Designing an antibody against cytochrome c6

The target is bacterial cytochrome c6, a small electron-carrying protein. The binder is an antibody Fv with heavy (VH) and light (VL) variable domains.

Target sequence: MNRMIRIGVAATLALSASVAMAQAGADTYKSKCAMCHGADGLAQTGAGKAMKVPSVKDFKPGDDLIAITTDGKGKMPSYKGKLTDPQIKEVVSYLKSLGK

Starting design: VH: QVQLQESGPGLVAPSQSLSITCTVSGFSLTSYDVNWVRQPPGKGLEWLGMIDYEGDTDYNSALKSRLSISKDNSKSQVFLKMNSLHTDDTARYYCARSRNPGIDYWGQGTTLTVSS VL: DIVLTQSPASLSASVGETVTITCRASGNVYFFLAWYQQKQGKSPQLLVYYASNLADGVPSRFSGSGSGTQYSLKINSLQPDDFGSYYCQHSSHDTSTFGGGTKLEIK

Predicted starting complex, target first:
Amino acid sequence: MNRMIRIGVAATLALSASVAMAQAGADTYKSKCAMCHGADGLAQTGAGKAMKVPSVKDFKPGDDLIAITTDGKGKMPSYKGKLTDPQIKEVVSYLKSLGK
Amino acid sequence: QVQLQESGPGLVAPSQSLSITCTVSGFSLTSYDVNWVRQPPGKGLEWLGMIDYEGDTDYNSALKSRLSISKDNSKSQVFLKMNSLHTDDTARYYCARSRNPGIDYWGQGTTLTVSS
Amino acid sequence: DIVLTQSPASLSASVGETVTITCRASGNVYFFLAWYQQKQGKSPQLLVYYASNLADGVPSRFSGSGSGTQYSLKINSLQPDDFGSYYCQHSSHDTSTFGGGTKLEIK
């Protein structure tokens, strides 16, 4: 009983933490990124088309997405000082998941 | 230290061409965009065009037929050419850096006078 | 092309007052709007980019806001050093344009 309860509780807590981390990246993406990149990462929004934002499926291999998000590039604004380094990592991870 | 320095002819006759060189230091032209902006005496700012970090250009629609922007990354130089000058082209001409949606460093500008 | 209309074209205010300058775009610029200050005889200097982000070294009494086609620059607690001209600029499309400018004079 105690081992099965502990295992069940640990699995539940681990699943809840994973959902919370994925939701944090999704929330940041929705609020800061989706206007240009689209909710699906395909950049078919008004802003995405106007600025010719690439679809997540068309990103160049080897691009440093964390550095691009941190420092900006072209029409992509810098998020240095606006998002923390962990927030940038979370949102880039979420964006990459949209391209799978 | 980020710096941009414009160098141009100063005085040019109408119908001739303008060439201005922007020499940059403290950053790479492969990492930043360069904009050209002019300001007629006592008037506002007018965007002329830009060359991006990859070498692609965009131009002011009203002036596009007379403008050409190019660069030499290895020499850290950006070039503005403008053909068929009018007296209305009299202005201070700036080159200015951007990487974000904003232009963060400006040259001092160089004055062009178009006069007979 | 997007046309930016600034208002007012000129304004006078006293030290310590708060002023607001507006920039109206003829089409959506999607927060890709910047504000510049130009003092007499000097090159422009970036104040705000992406509608509301303060550039490095800009005092916190400056703030930008807006969305879509309507944007504002607010200057709280005016200082003598704040007089000069102010310009908005969009960079949301292939081309870019500046507003006509606002001349701020200190009474």

The site combines helical residues, including M35, C36, A47, A50 and M51, with loop residues such as K52, K60, K73, G74, K75, P77, S78 and K82. Binder residues always carry VH or VL here, and the rest belong to the target. Numbering runs sequentially along each chain, without an antibody numbering scheme.

Every structure is predicted, and every verdict on binding is computed from those structures rather than measured. Each round mutates the reference, the best design so far.

What does VH P101->L + VL S92->T do to the starting design? Predicted affinity increases. In CDR-H3, the proline rested against P77, whereas the leucine lies against M51 and K75, plausibly a good match for methionine and the hydrocarbon stem of lysine. VL T92, like the serine, only grazes A50, M51 and K75, while neighboring VL H93 gains a backbone hydrogen bond with A50. Neither mutation can be credited alone, and both enter the reference.

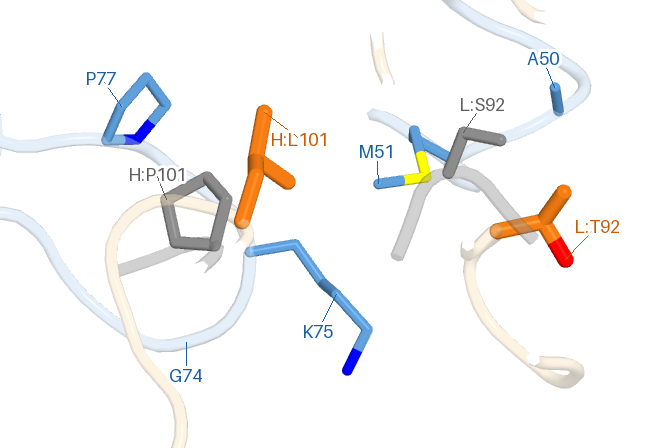
VH P101->L + VL S92->T near A50, M51, K75 and P77, with old side chains gray, new ones orange and target residues blue. Throughout, dashed lines are the polar contacts of just the one model drawn; the description keeps to bonds found in a majority of the models.

How does VH E54->Q + VL F32->Y compare? Predicted affinity is essentially unchanged. Removing the charge in CDR-H2 gives up a salt bridge with K60. In CDR-L1, the tyrosine keeps M51 and trades packing against C36 and A47 for a hydrogen bond to the K75 backbone. These changes may offset each other or each matter little. The reference stays.

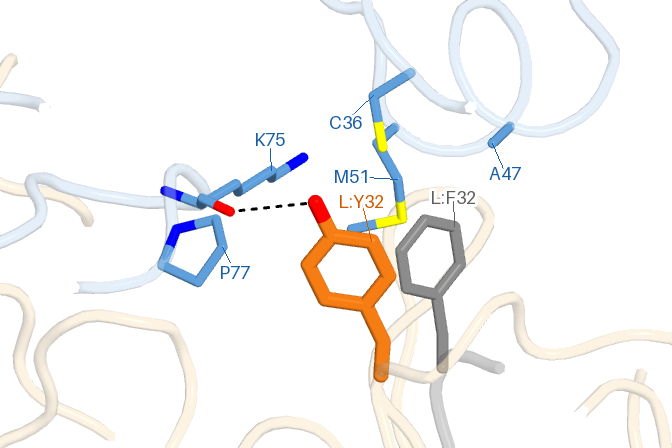
VL F32->Y with C36, A47, M51, K75 and P77.

What about VH E54->D alone? The modelled interface holds level. Aspartate is one carbon shorter but still forms the salt bridge with K60, so either acid appears to serve. The reference keeps its glutamate.

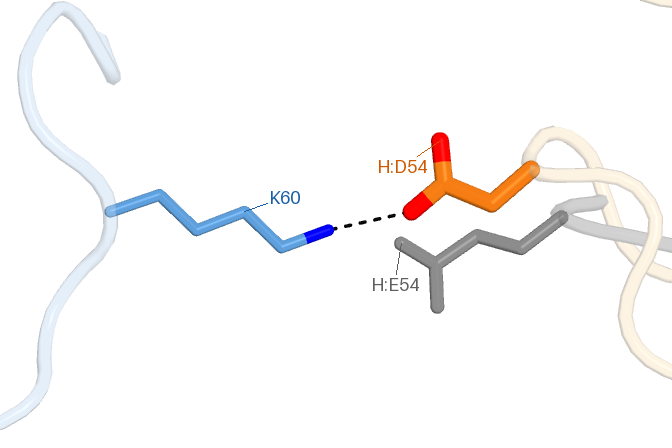
VH E54->D beside K60.

Where does VL F32->Y + VL Y50->N lead? It gives a poorer predicted binder and is dropped. This time VL Y32 touches C36 and M51, with neither the A47 contact nor a hydrogen bond to K75. In CDR-L2, VL Y50 brushed M35 and C36, and the smaller asparagine only brushes P77. Since VL F32->Y appeared earlier in a neutral pair, losing the ring of VL Y50 is the likelier cost, though this is not isolated.

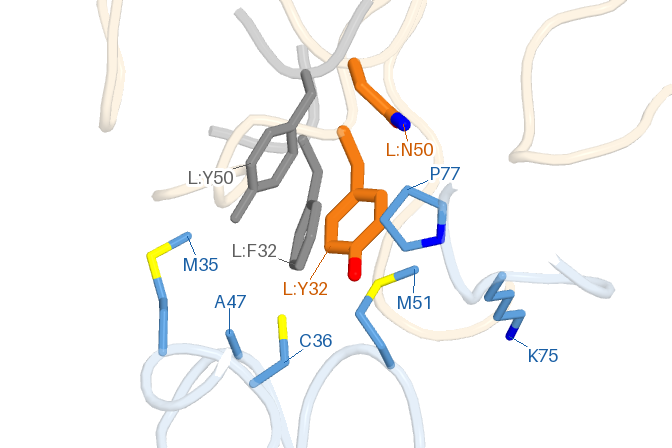
VL F32->Y + VL Y50->N with M35, C36, A47, M51 and P77.

What happens with VH S31->A? The score hardly moves, and the serine is retained. This CDR-H1 residue had only a glancing contact with G74, and alanine makes no consistent contact, suggesting that the hydroxyl contributes little here.

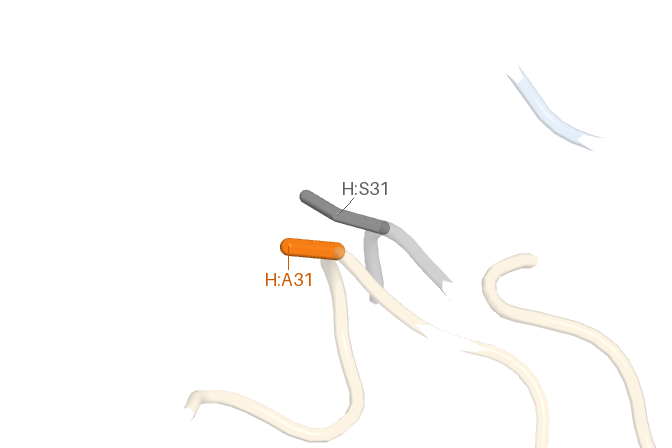
VH S31->A, with no target residue near enough to be drawn.

How does VL N53->K + VL H93->F fare? The modelled interface deteriorates, so neither is kept. VL N53 lay against K82, but the lysine finds no lasting partner, perhaps because like charges repel. In CDR-L3, phenylalanine preserves the backbone hydrogen bond with A50 and packs there, but loses the histidine's side-chain bond to A50 and its contact with M51 and K52. Either mutation could be responsible.

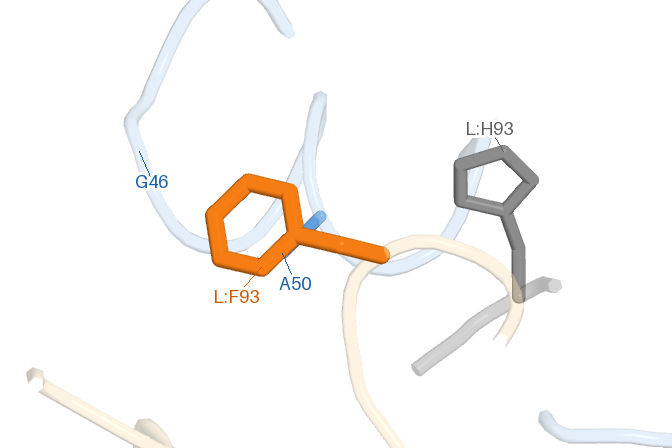
VL H93->F near G46 and A50, with the old binder overlaid on the new pose.

What follows from VH E54->D + VH R99->K? The pair is computed to be neutral and is not adopted. VH D54 now fails to hold K60, another hint that this salt bridge is dispensable. In CDR-H3, lysine preserves the arginine's hydrogen bond to the D71 backbone and adds bonding and packing with G72, without a net benefit.

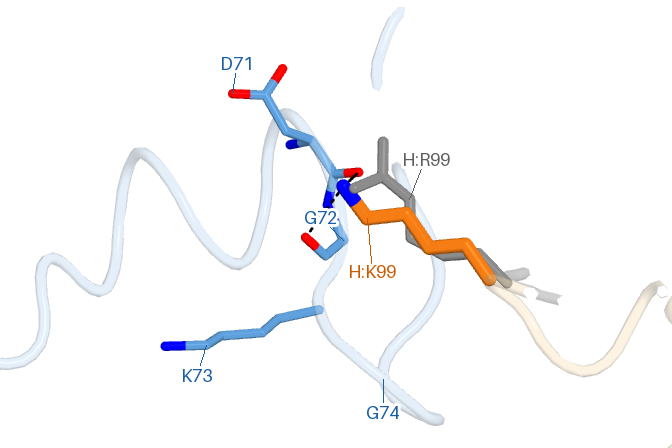
VH R99->K with D71, G72, K73 and G74.

And VH R99->H + VL H93->A? This pair is computed to be favorable and joins the reference. VH H99 gives up the D71 hydrogen bond and only skims D71 and S78. VL A93 loses the histidine's side-chain bond but keeps the backbone bond with A50 and the packing against M51 and K52, adding packing and a backbone hydrogen bond with K75. VH S31 also gains a backbone bond with G74. A small side chain may let CDR-L3 settle closer, although the two mutations are not separated.

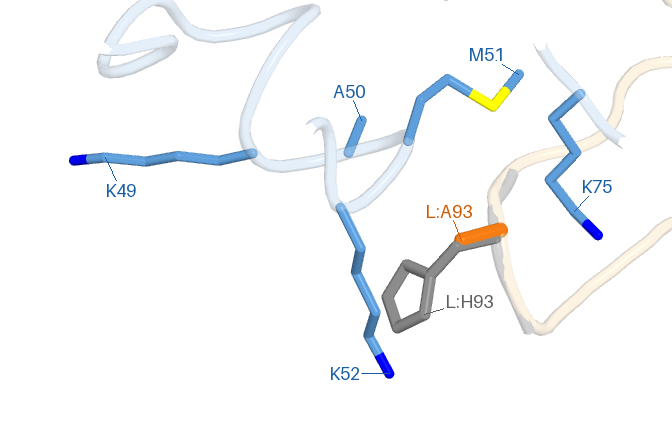
VL H93->A with A50, M51, K52 and K75.

What is the effect of VH N100->K? Predicted affinity decreases sharply, and the asparagine stays. It packed against P77 and hydrogen-bonded to the S78 backbone, while lysine merely rests on S78. The bond between VH S31 and G74 also disappears. This single mutation suggests that a long, positive side chain fits poorly at this CDR-H3 position.

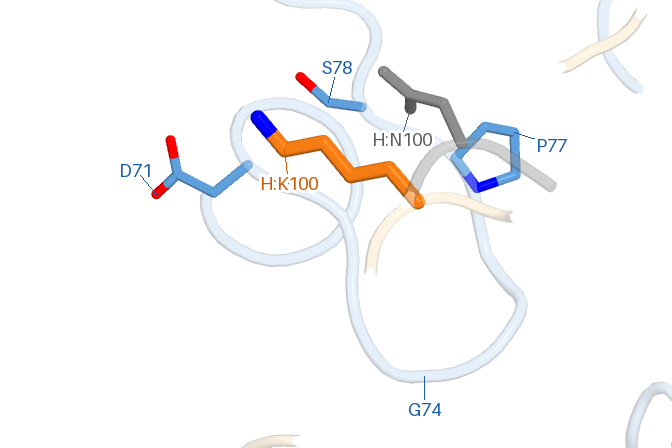
VH N100->K with D71, G74, P77 and S78.

How does the design respond to VH Y53->W + VH L101->V? It is far inferior by the score and is set aside. In CDR-H2, tyrosine covered K73 and G74, but tryptophan contacts only K73. The shorter valine scarcely reaches M51 and K75, where leucine packed. VL A93 loses its bond to K75, and new packing of VL Y50 on P77 does not compensate. Side-chain shape seems to matter at one or both positions.

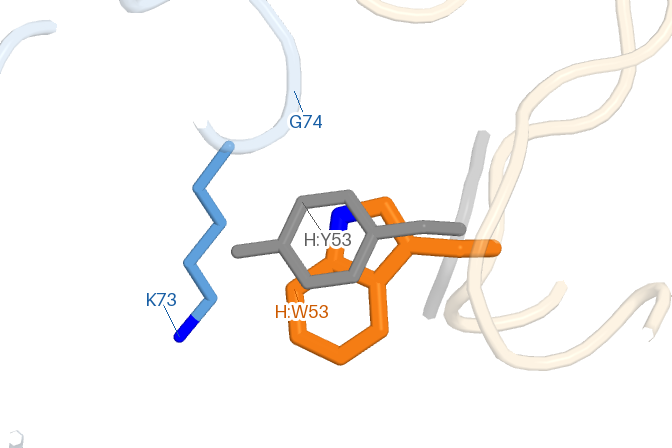
VH Y53->W beside K73 and G74.

What comes of VH D33->N + VH N100->A? The result is a much poorer predicted binder, leaving the reference intact. Neutralizing VH D33 in CDR-H1 removes a salt bridge with K75, leaving only faint contact with G74 and K75. VH A100 makes a backbone bond with G74 but loses both P77 and S78. Each mutation removes a specific polar contact, and their costs cannot be apportioned.

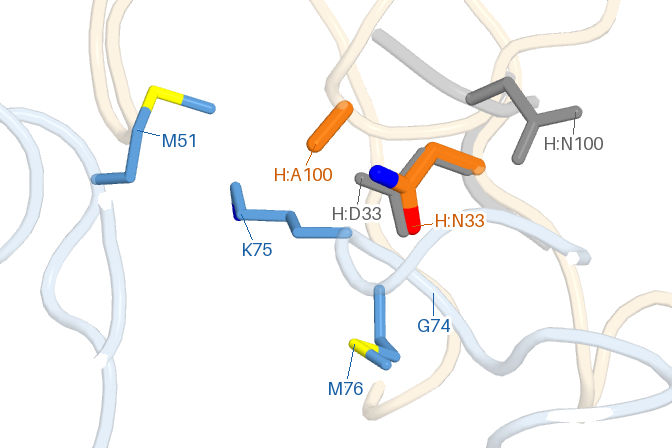
VH D33->N + VH N100->A near M51, G74 and K75, with the old binder overlaid on the new pose.

What does VL F32->E + VL Y49->D bring? It is computed to be strongly unfavorable and is discarded. VL F32 covered C36, A47 and M51, and the framework residue VL Y49 lightly touched K82. The mutant cannot be placed on the target with confidence, so its contacts are unknown. Acids might seem suited to a lysine-rich site, but a charge against that nonpolar patch is plausibly costly.

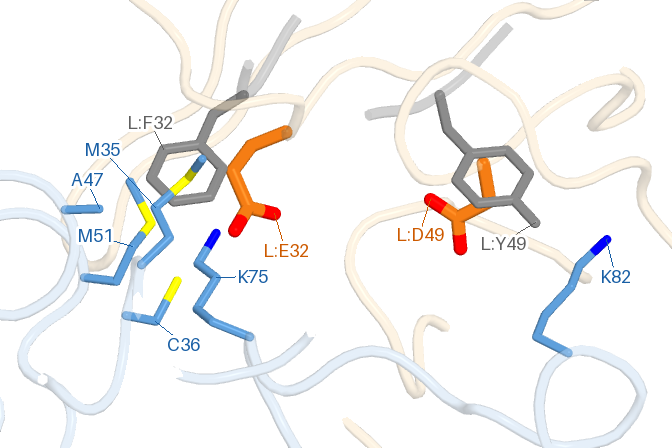
VL F32->E + VL Y49->D with M35, C36, A47, M51, K75 and K82.

What changes with VH S98->L? The modelled interface improves, and the leucine enters the reference. The serine in CDR-H3 had no stable target contact. Leucine makes only light contact with G74 and K75, while VH D33 gains packing against G74. The gain belongs to this mutation, but such slight contacts do not fully explain it; leucine may help position its neighbors.

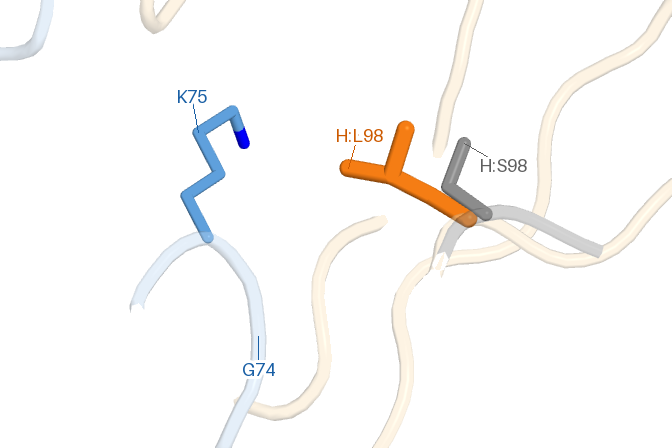
VH S98->L beside G74 and K75.

How does VH N100->E + VL Y30->H turn out? Predicted affinity decreases steeply, and neither is carried forward. Glutamate forms a salt bridge with K82 but abandons P77 and S78. In CDR-L1, histidine keeps G46 and A47 but loses the tyrosine's contact with A50. VH L98 gains packing on K75 as VH D33 loses it on G74. Whichever mutation costs more, the new salt bridge does not offset the losses.

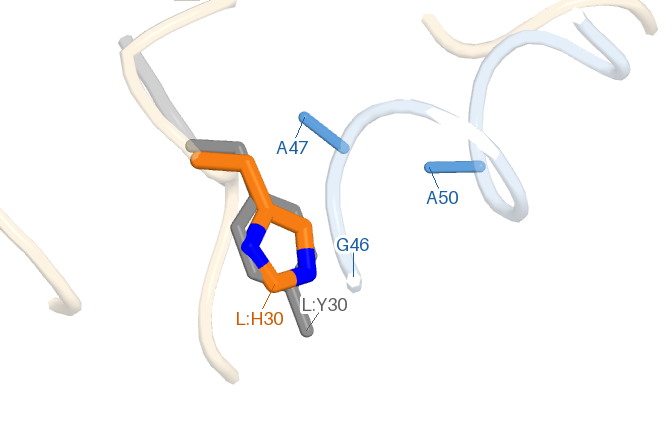
VL Y30->H with G46, A47 and A50.

What about VH N100->D + VL T92->D? The design is about equal by the score, so the reference stands. VH D100 loses P77 but preserves the hydrogen bond to the S78 backbone and adds a salt bridge with K82. VL D92 packs against A50 as the threonine did, VL D94 gains packing on K52, and VL A93 loses its bond to K75. Among the replacements for VH N100, only aspartate retains the S78 bond and avoids a large drop, suggesting that this bond matters.

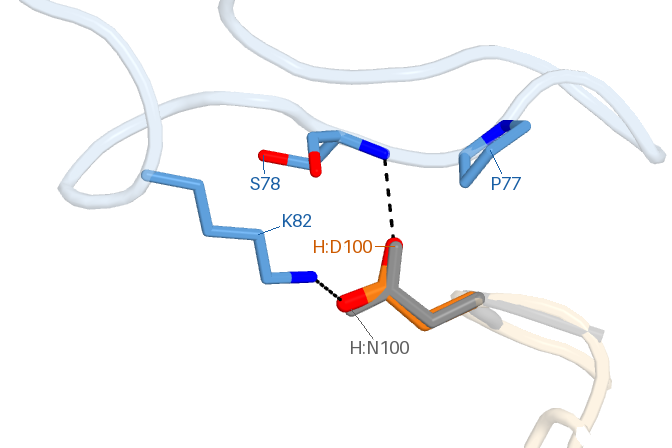
VH N100->D with P77, S78 and K82.

The best design overall carries VH S98->L + VH R99->H + VH P101->L + VL S92->T + VL H93->A. It is a far better predicted binder than the start, and its modelled interface is moderately confident.

Final design: VH: QVQLQESGPGLVAPSQSLSITCTVSGFSLTSYDVNWVRQPPGKGLEWLGMIDYEGDTDYNSALKSRLSISKDNSKSQVFLKMNSLHTDDTARYYCARLHNLGIDYWGQGTTLTVSS VL: DIVLTQSPASLSASVGETVTITCRASGNVYFFLAWYQQKQGKSPQLLVYYASNLADGVPSRFSGSGSGTQYSLKINSLQPDDFGSYYCQHSTADTSTFGGGTKLEIK

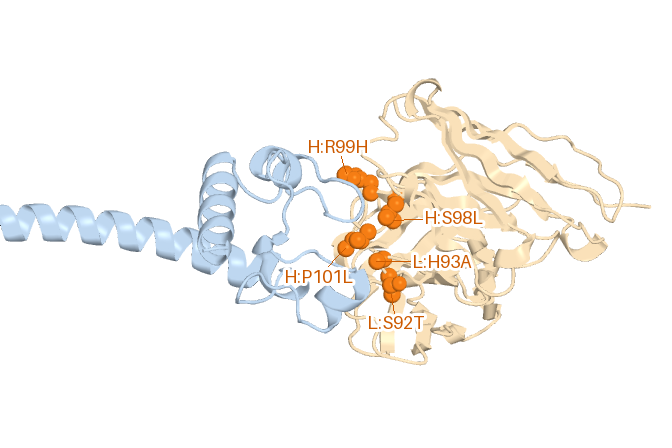
The final complex, with the target pale blue, the binder pale orange and side chains that differ from the start as orange spheres.

Against the target's helices, the predictions favor aromatic coverage: VL Y30 over G46, A47 and A50, VL F31 on M35, and VL F32 over C36, A47 and M51. Nearby, a small VL A93 bonds through its backbone to A50 and K75, and VL D94 pairs with K52. Along the loop from K73 to S78, they favor tyrosine at VH 53, leucines at VH 98 and VH 101, an acid at VH 33 for K75, and a short polar residue at VH 100 that can bond to the S78 backbone. The salt bridge from VH E54 to K60 appears optional.

The predictions argue most directly against lysine at VH 100. With less certainty, because the mutations came in pairs, they also disfavor alanine or glutamate there, shortening VH L101, neutralizing VH D33, and replacing the contacting aromatics with charged or smaller polar residues.